Target, a STAS/SEC14 domain-containing protein: MILYHTDPDSAVIEISVEGKITDHELREAIELMRGDLELNGKTRVLERIEHFTGIEPKALWTDMTLGVPLARKITRAAVVADAGWIHASMHLARFFTKAEIKAFHVNELEQARAWINA

Starting design, a 93-residue minibinder: GAEEMVELLEEIHKDFKQDSRAILKRSEGRPEAHAQLLSMKEKAVARFNKDMAELYAAIEAGDEEGVKAAALKAFVNHTGDHLAFLYVASNNQ

A model of the two together, with the target as the first chain:
């Protein structure tokens, strides 16, 4: 499940991921993110990942074709998650983008909010 | 550099091995699910080993652009394979 939070007074796109992600959910989130990135000038993302149990394989293809090109507009990303491979992935992603990327543990949500808004 | 990218990829792979081992053990009572998940794990490990061999070859050649390309390929492929494995495992509950 993907929850997309949009607030016209916030400069930050917030996304929460829990359980499984379907292709339908990812496509909906991409459309909302496109609007915020391209029309509303929001380039900072806070992503919260709790109890993540996978992504529908079709959604992986959607992310590679629609999501990844859109993510090139992101200038700063905070990822809040406890899984070690997610933290390792965020550290590795820094080698492939100019965006500032930082990973936080679930109990560090306030630190993540402070950093993404700084 | 290249050494840090390798260490991070190995950490990602270690977590996949831990997750897949636990899931395969829990699936032993479901023969079709177990066989599917085992096949997915074997294919994911084989692909990761191939991608890492390409990365090591680029490092040995001193090909800085090739190192980044091979590391990105290994990263995208293995994380994608991990996520697909988790999805199929959760559907076989």
């Amino acid at each position: 499940m993907i929850l997309y939070h949009t607030d016209p007074d916030s400069a930050v796109i917030e996304i929460s991921v829990e359980g499984k992600i379907t292709d339908h959910e990812l496509r909906e989130a991409i459309e909302l993110m496109r609007g915020d990135l391209e029309l509303n000038g929001k380039t900072r993302v806070l992503e919260r990942i709790e109890h993540f149990t996978g992504i529908e394989p079709k959604a992986l293809w959607t992310d590679m074709t629609l999501g990844v090109p859109l993510a090139r507009k992101i200038t700063r990303a905070a990822v809040v998650a406890d899984a070690g491979w997610i933290h390792a992935s965020m550290h590795l992603a820094r080698f492939f983008t100019k965006a500032e990327i930082k990973a936080f543990h679930v109990n560090e949500l306030e630190q993540a909010r402070a950093w993404i808004n700084a | 550099g290249a050494e840090e990218m390798v260490e991070l990829l190995e950490e990602i792979h270690k977590d996949f091995k831990q997750d897949s081992r636990a899931i395969l053990k829990r699936s032993e009572g479901r023969p079709e699910a177990h066989a599917q998940l085992l096949s997915m794990k074997e294919k994911a490990v084989a692909r990761f080993n191939k991608d890492m061999a390409e990365l090591y070859a680029a490092i040995e050649a001193g090909d800085e652009e090739g190192v980044k390309a091979a590391a990105l390929k290994a990263f995208v492929n293995h994380t994608g394979d991990h996520l697909a494995f988790l999805y199929v495992a959760s559907n076989n509950q």

The site on the target had two parts. One was a largely hydrophobic helical surface presenting W85, A88, S89, H91, L92, A93, F95 and F96. The other was a neighbouring loop region that included K20 and the segment from F52 to E56, followed by P57 in a helix.

In the starting design, binder helix 1 lay along the helical surface, from E4 and M5 at target F95, through L8, L9, E11 and I12, to D15 at target W85. Binder helix 3 spanned both parts: K68, L72, F75, T79 and H82 met the helical surface, while L83, Y87, S90 and N91 reached the loops. All structures were computed, and the effect of each replacement was judged from those predictions rather than measured. Each round altered the best design so far, termed the template, and was compared with it.

## Round 1: L8V

Replacing binder L8 with valine made the modelled interface deteriorate sharply. The leucine had extended from helix 1 to rest against target A88, H91 and L92, whereas the variant could not be placed reliably on the target. Valine is also hydrophobic, but it is shorter and branches next to the backbone, so this patch may have depended on the particular shape of leucine.

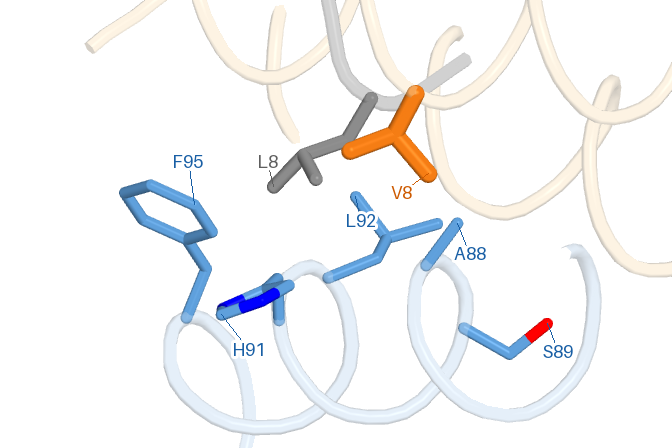
L8V beside target A88, S89, H91, L92 and F95, with the old side chain in gray, the new one in orange and target residues in blue. Each close-up shows one of several predicted models, with close polar atoms joined by dashes; the text goes by what most predictions agree on, which may be fewer bonds.

## Round 2: M5W

The predicted effect of M5W, also in helix 1, was strongly negative. Methionine had lain against target L92 and F95, and with tryptophan no dependable arrangement of the complex emerged. A slim, flexible chain can adapt to the space between hydrophobic neighbours, and the rigid indole ring was probably too bulky to do so.

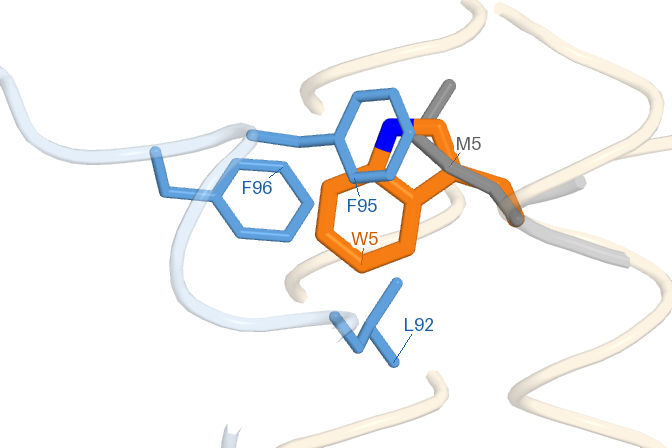
M5W with target L92, F95 and F96, the variant superimposed on the template's pose.

## Round 3: L9I

L9I left the modelled interface essentially unchanged, and the template was retained. Isoleucine touched target L92 as leucine had, although binder F75 lost its contact with target A93. Either isomer appeared able to supply the limited hydrophobic contact made from position 9.

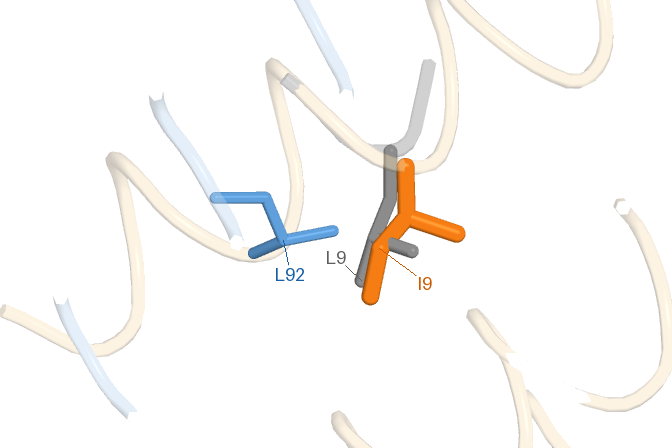
L9I next to target L92.

## Round 4: L8I

With L8I, the modelled interface deteriorated markedly. Isoleucine still met target A88, H91 and L92, but binder I12 parted from target S89, and binder F75 from target A93. These changes alone hardly explained so large an effect, since the A93 contact had also been lost in round 3. Valine and isoleucine both branch at the β-carbon and are less favourable in helices than leucine, which suggested that such branching disturbed the seating of helix 1 at this position.

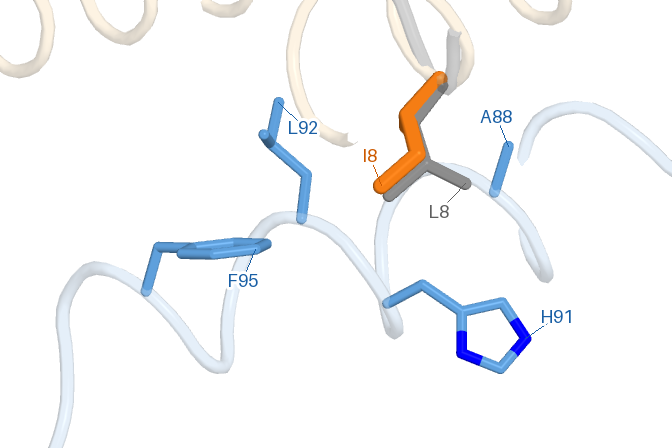
L8I among target A88, H91, L92 and F95.

## Round 5: L86Q

The helix 3 replacement L86Q had a neutral predicted effect and was not carried forward. Leucine had only grazed target T53 and G54, and glutamine made similarly faint contact with these residues and F52. Elsewhere, binder D15 lost its hydrogen bond to the backbone of target W85, and binder H82 no longer touched that tryptophan. In this template, position 86 seemed too loosely engaged for the exchange to matter.

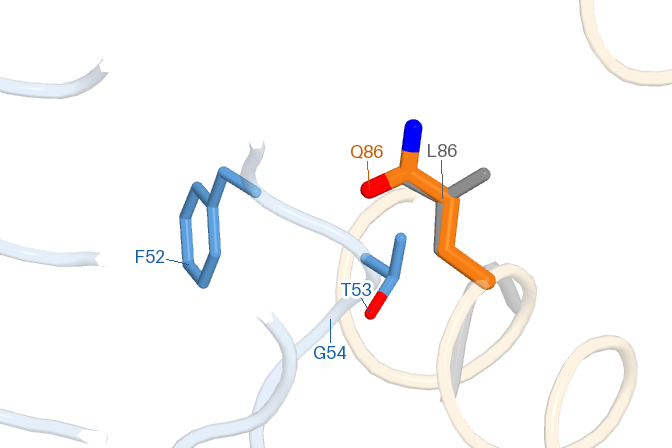
L86Q near target F52, T53 and G54.

## Round 6: H82Y

The modelled interface improved with H82Y, and this variant became the template. Both the old and the new side chain leaned from helix 3 onto target W85, so the gain involved no new partner. The larger, less polar ring of tyrosine may have covered the indole more effectively than histidine did, although the contacts themselves did not establish this.

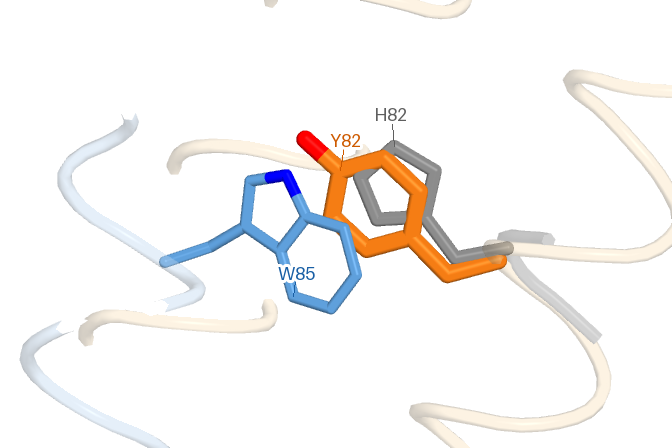
H82Y against target W85.

## Round 7: Y87R

Y87R had a large negative predicted effect. The tyrosine, near the end of helix 3, had spread across target K20, G54, I55, E56 and P57, of which arginine reached only P57. The losses extended along the helix, as binder T79 left target W85, and binder K68 gave up both its hydrogen bond to the backbone of target F95 and its contact with F96. A broad aromatic ring evidently suited this loop surface, and a positive charge near target K20 may have added to the cost of removing it.

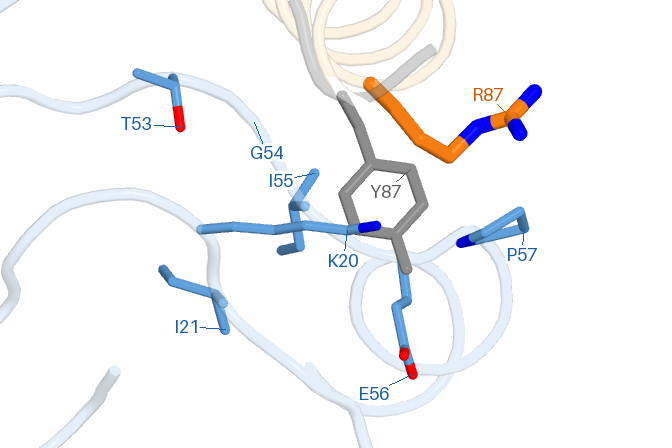
Y87R with target K20, I21 and the segment from T53 to P57.

## Round 8: E11L

E11L in helix 1 made no appreciable difference to the modelled interface and was set aside. Glutamate had rested on target A88, which leucine merely brushed. The position probably lay at the rim of the site, where a more hydrophobic side chain had little surface to bury.

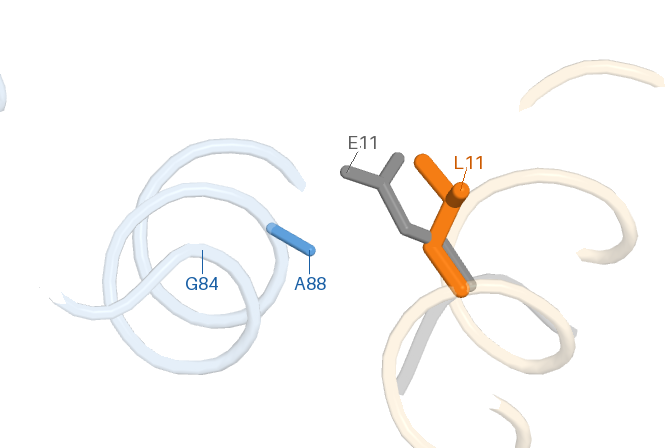
E11L near target G84 and A88.

## Round 9: F75W

The predicted effect of F75W in helix 3 was negligible, so phenylalanine stayed. Tryptophan kept the contacts that F75 made in the template, with target S89, L92, A93 and F96, and added a hydrogen bond to S89. Meanwhile, binder I12 exchanged target S89 for W85, and binder E11 lost target A88. The site thus accommodated a larger ring, but any benefit of the hydrogen bond may have been offset by the adjustments along helix 1.

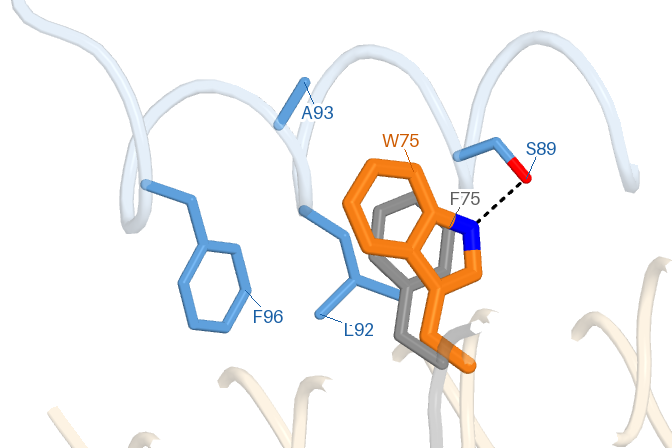
F75W among target S89, L92, A93 and F96.

## Round 10: L83P

L83P had a positive predicted effect and joined H82Y in the template. Leucine had touched target F52, I55, L60 and W85. Proline retained F52 and I55 and added G54, and a hydrogen bond formed between the binder backbone at this position and the backbone of target I55. Binder T79 no longer contacted target W85, and binder S90 ceased to rest against target K20.

Proline is usually unfavourable within a helix because it lacks an amide hydrogen, which also means that its share of the new bond had to come from its carbonyl. Its compact, rigid ring may have shaped helix 3 for a closer approach to the target loop, outweighing the side-chain contacts that were lost.

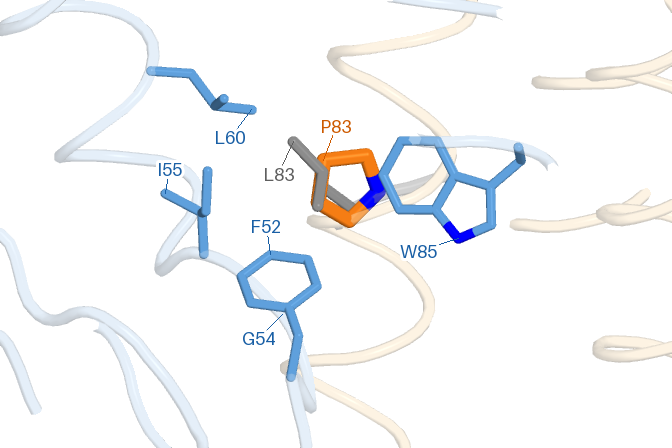
L83P with target F52, G54, I55, L60 and W85.

## Round 11: L86K

On the new template, L86K caused a severe deterioration of the modelled interface. Binder L86, previously at the fringe of the site, now sat against target F52, and the lysine variant yielded no trustworthy placement. A charged group was probably a poor substitute beside that phenyl ring. Glutamine had been tolerated before this contact formed, so the difference from round 5 could reflect the template as well as the side chain.

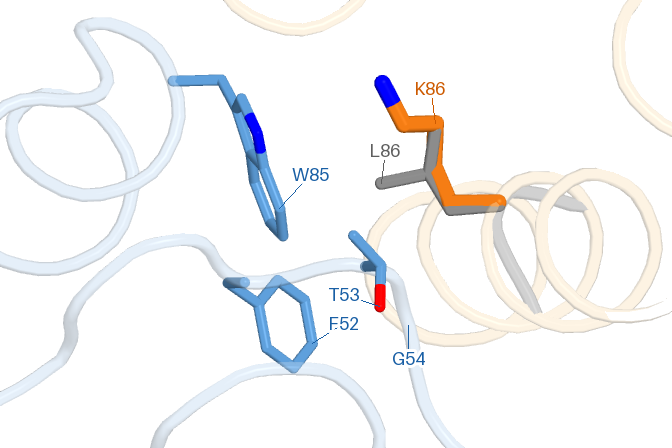
L86K with target F52, T53, G54 and W85, the variant overlaid on the template's pose.

## Round 12: D15N

The modelled interface held steady after D15N, which was not adopted. Asparagine remained against target W85 but lacked the hydrogen bond that aspartate had made from helix 1 to its backbone. That bond apparently contributed little, perhaps because water can satisfy such groups at the edge of an interface.

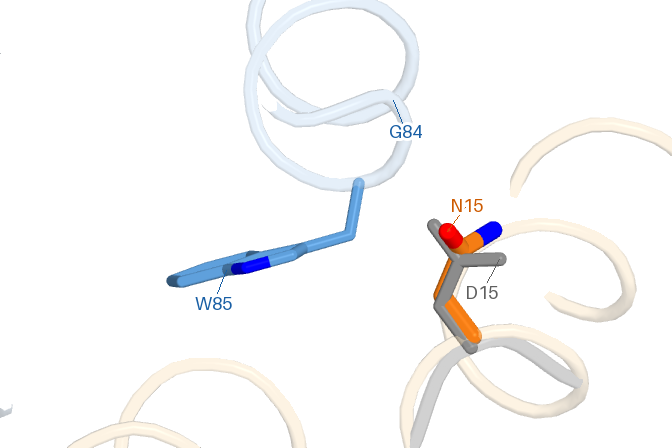
D15N beside target G84 and W85.

## Round 13: P83S

For P83S, the predicted effect was heavily negative. Proline had fitted against target F52, G54 and I55 and made the backbone hydrogen bond with I55, but the position of the serine variant on the target was uncertain. Serine offers the same backbone carbonyl, yet it is polar and more flexible. Since both leucine and proline had supported a defined complex, position 83 seemed to need nonpolar surface, and small size alone was unlikely to explain the advantage of proline.

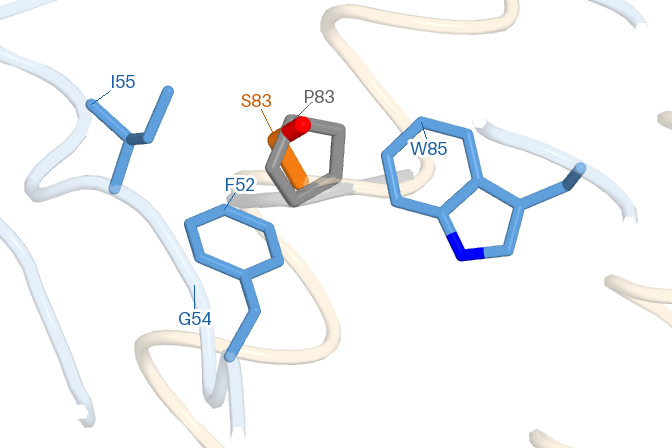
P83S with target F52, G54, I55 and W85, the variant placed in the template's pose.

## Round 14: L86V

The modelled interface deteriorated greatly with L86V. Leucine had reached target F52, whereas valine made no consistent contact with the target. The adjacent binder Y87 also lost a hydrogen bond between its backbone and that of target T53. Together with L86K, this suggested that the template relied on both the length and the nonpolar character of leucine to hold this part of helix 3 against the loop.

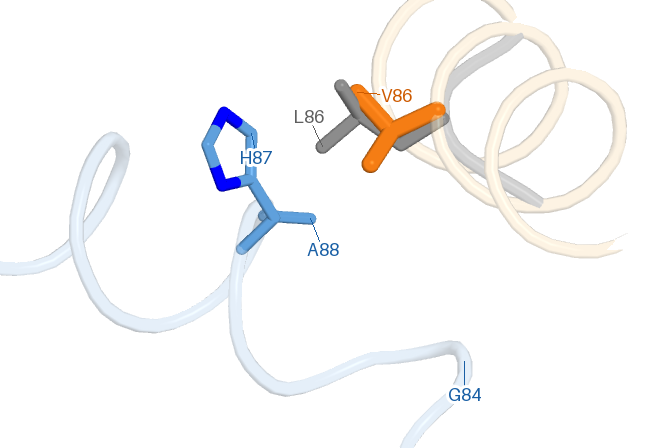
L86V with target G84, H87 and A88, the template binder superimposed on the variant's pose.

## Round 15: N91E

N91E, near the binder's C-terminus, was neutral in its predicted effect, and the template kept asparagine. A hydrogen bond to target K20 became a salt bridge with the same lysine. Charge pairs exposed to solvent often bring little net gain because both partners are already well hydrated, which may explain why the two polar residues performed alike.

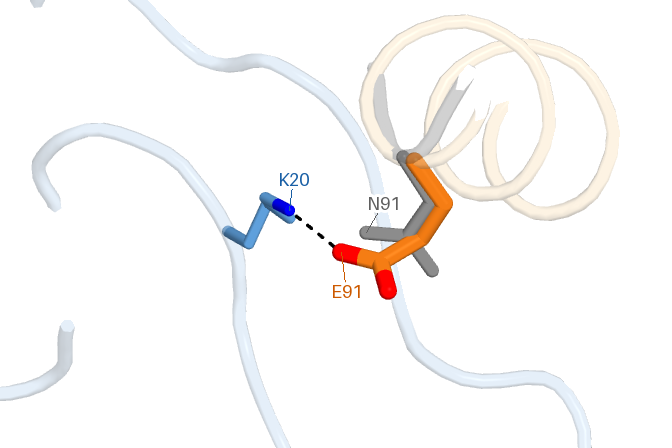
N91E facing target K20.

## Round 16: M5F

A large deterioration of the modelled interface followed M5F. In the template, methionine nestled against target L92, F95 and F96. Phenylalanine instead met target M64, and binder K68 lost its hydrogen bond to the backbone of target F95. The change of partners pointed to a displaced binder. As with tryptophan in round 2, a rigid aromatic ring seemed unable to occupy the space that methionine filled.

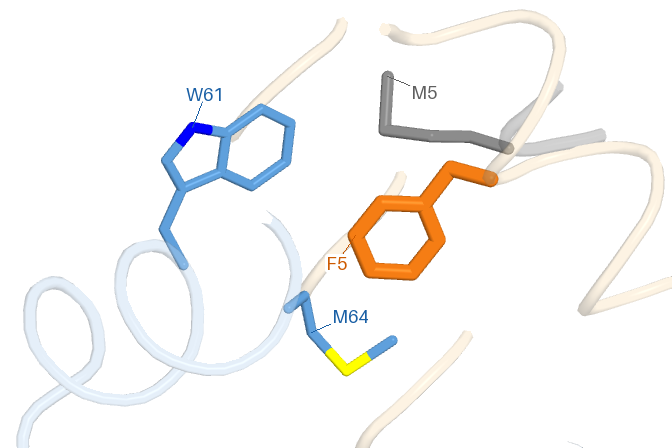
M5F with target W61 and M64, the template binder overlaid on the variant's pose.

## Round 17: D15L

D15L produced no clear change in the modelled interface and was not retained. Leucine gave up the hydrogen bond to the backbone of target W85 and lay against G84 and W85. Contacts also appeared between binder A71 and target F96, and between binder P83 and target W85, without a net benefit. Aspartate, asparagine and leucine therefore ranked similarly, implying that neither charge nor hydrogen bonding was essential at position 15.

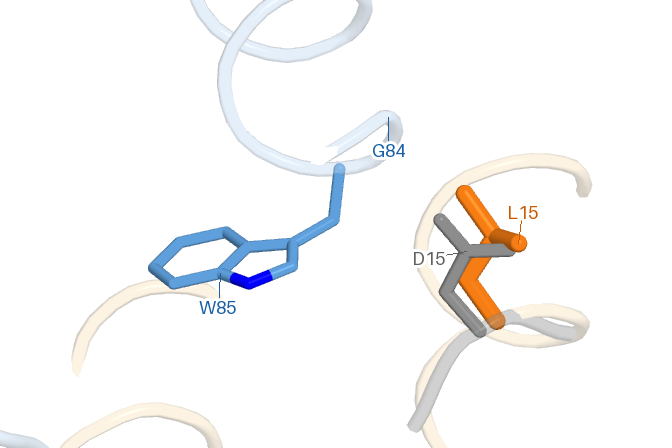
D15L alongside target G84 and W85.

## Final design and site preferences

The best design carried H82Y and L83P, each of which had improved the modelled interface in its own round. It ranked far above the starting design, and its interface was predicted with confidence.

Final sequence: GAEEMVELLEEIHKDFKQDSRAILKRSEGRPEAHAQLLSMKEKAVARFNKDMAELYAAIEAGDEEGVKAAALKAFVNHTGDYPAFLYVASNNQ

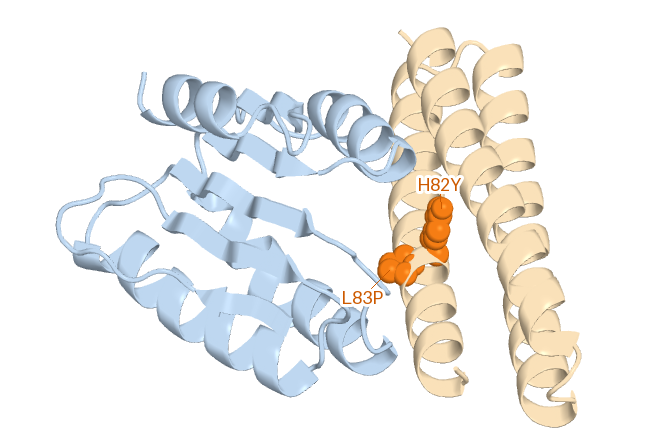
The whole final complex, with the target in pale blue, the binder in pale orange and the side chains introduced by H82Y and L83P as orange spheres.

On the target's helical surface, the predictions favoured hydrophobic side chains of specific shape. Binder position 5 was best served by flexible methionine against target L92, F95 and F96, and position 8 by leucine against target A88, H91 and L92. From helix 3, either phenylalanine or tryptophan suited position 75, and tyrosine was preferred to histidine at position 82, over target W85. At the target loops, the favoured binder residues were proline at 83, with its backbone bond to target I55, leucine at 86 against target F52, and tyrosine at 87 across target K20 and G54 to P57.

Binder positions 9, 11, 15 and 91 tolerated the replacements tried, and an added hydrogen bond or salt bridge did not in itself improve the modelled interface. The changes to avoid, according to the predictions, were aromatic rings at binder position 5, β-branched residues at 8, a small polar residue at 83, a shorter or positively charged side chain at 86 once it engaged target F52, and arginine in place of the ring at 87.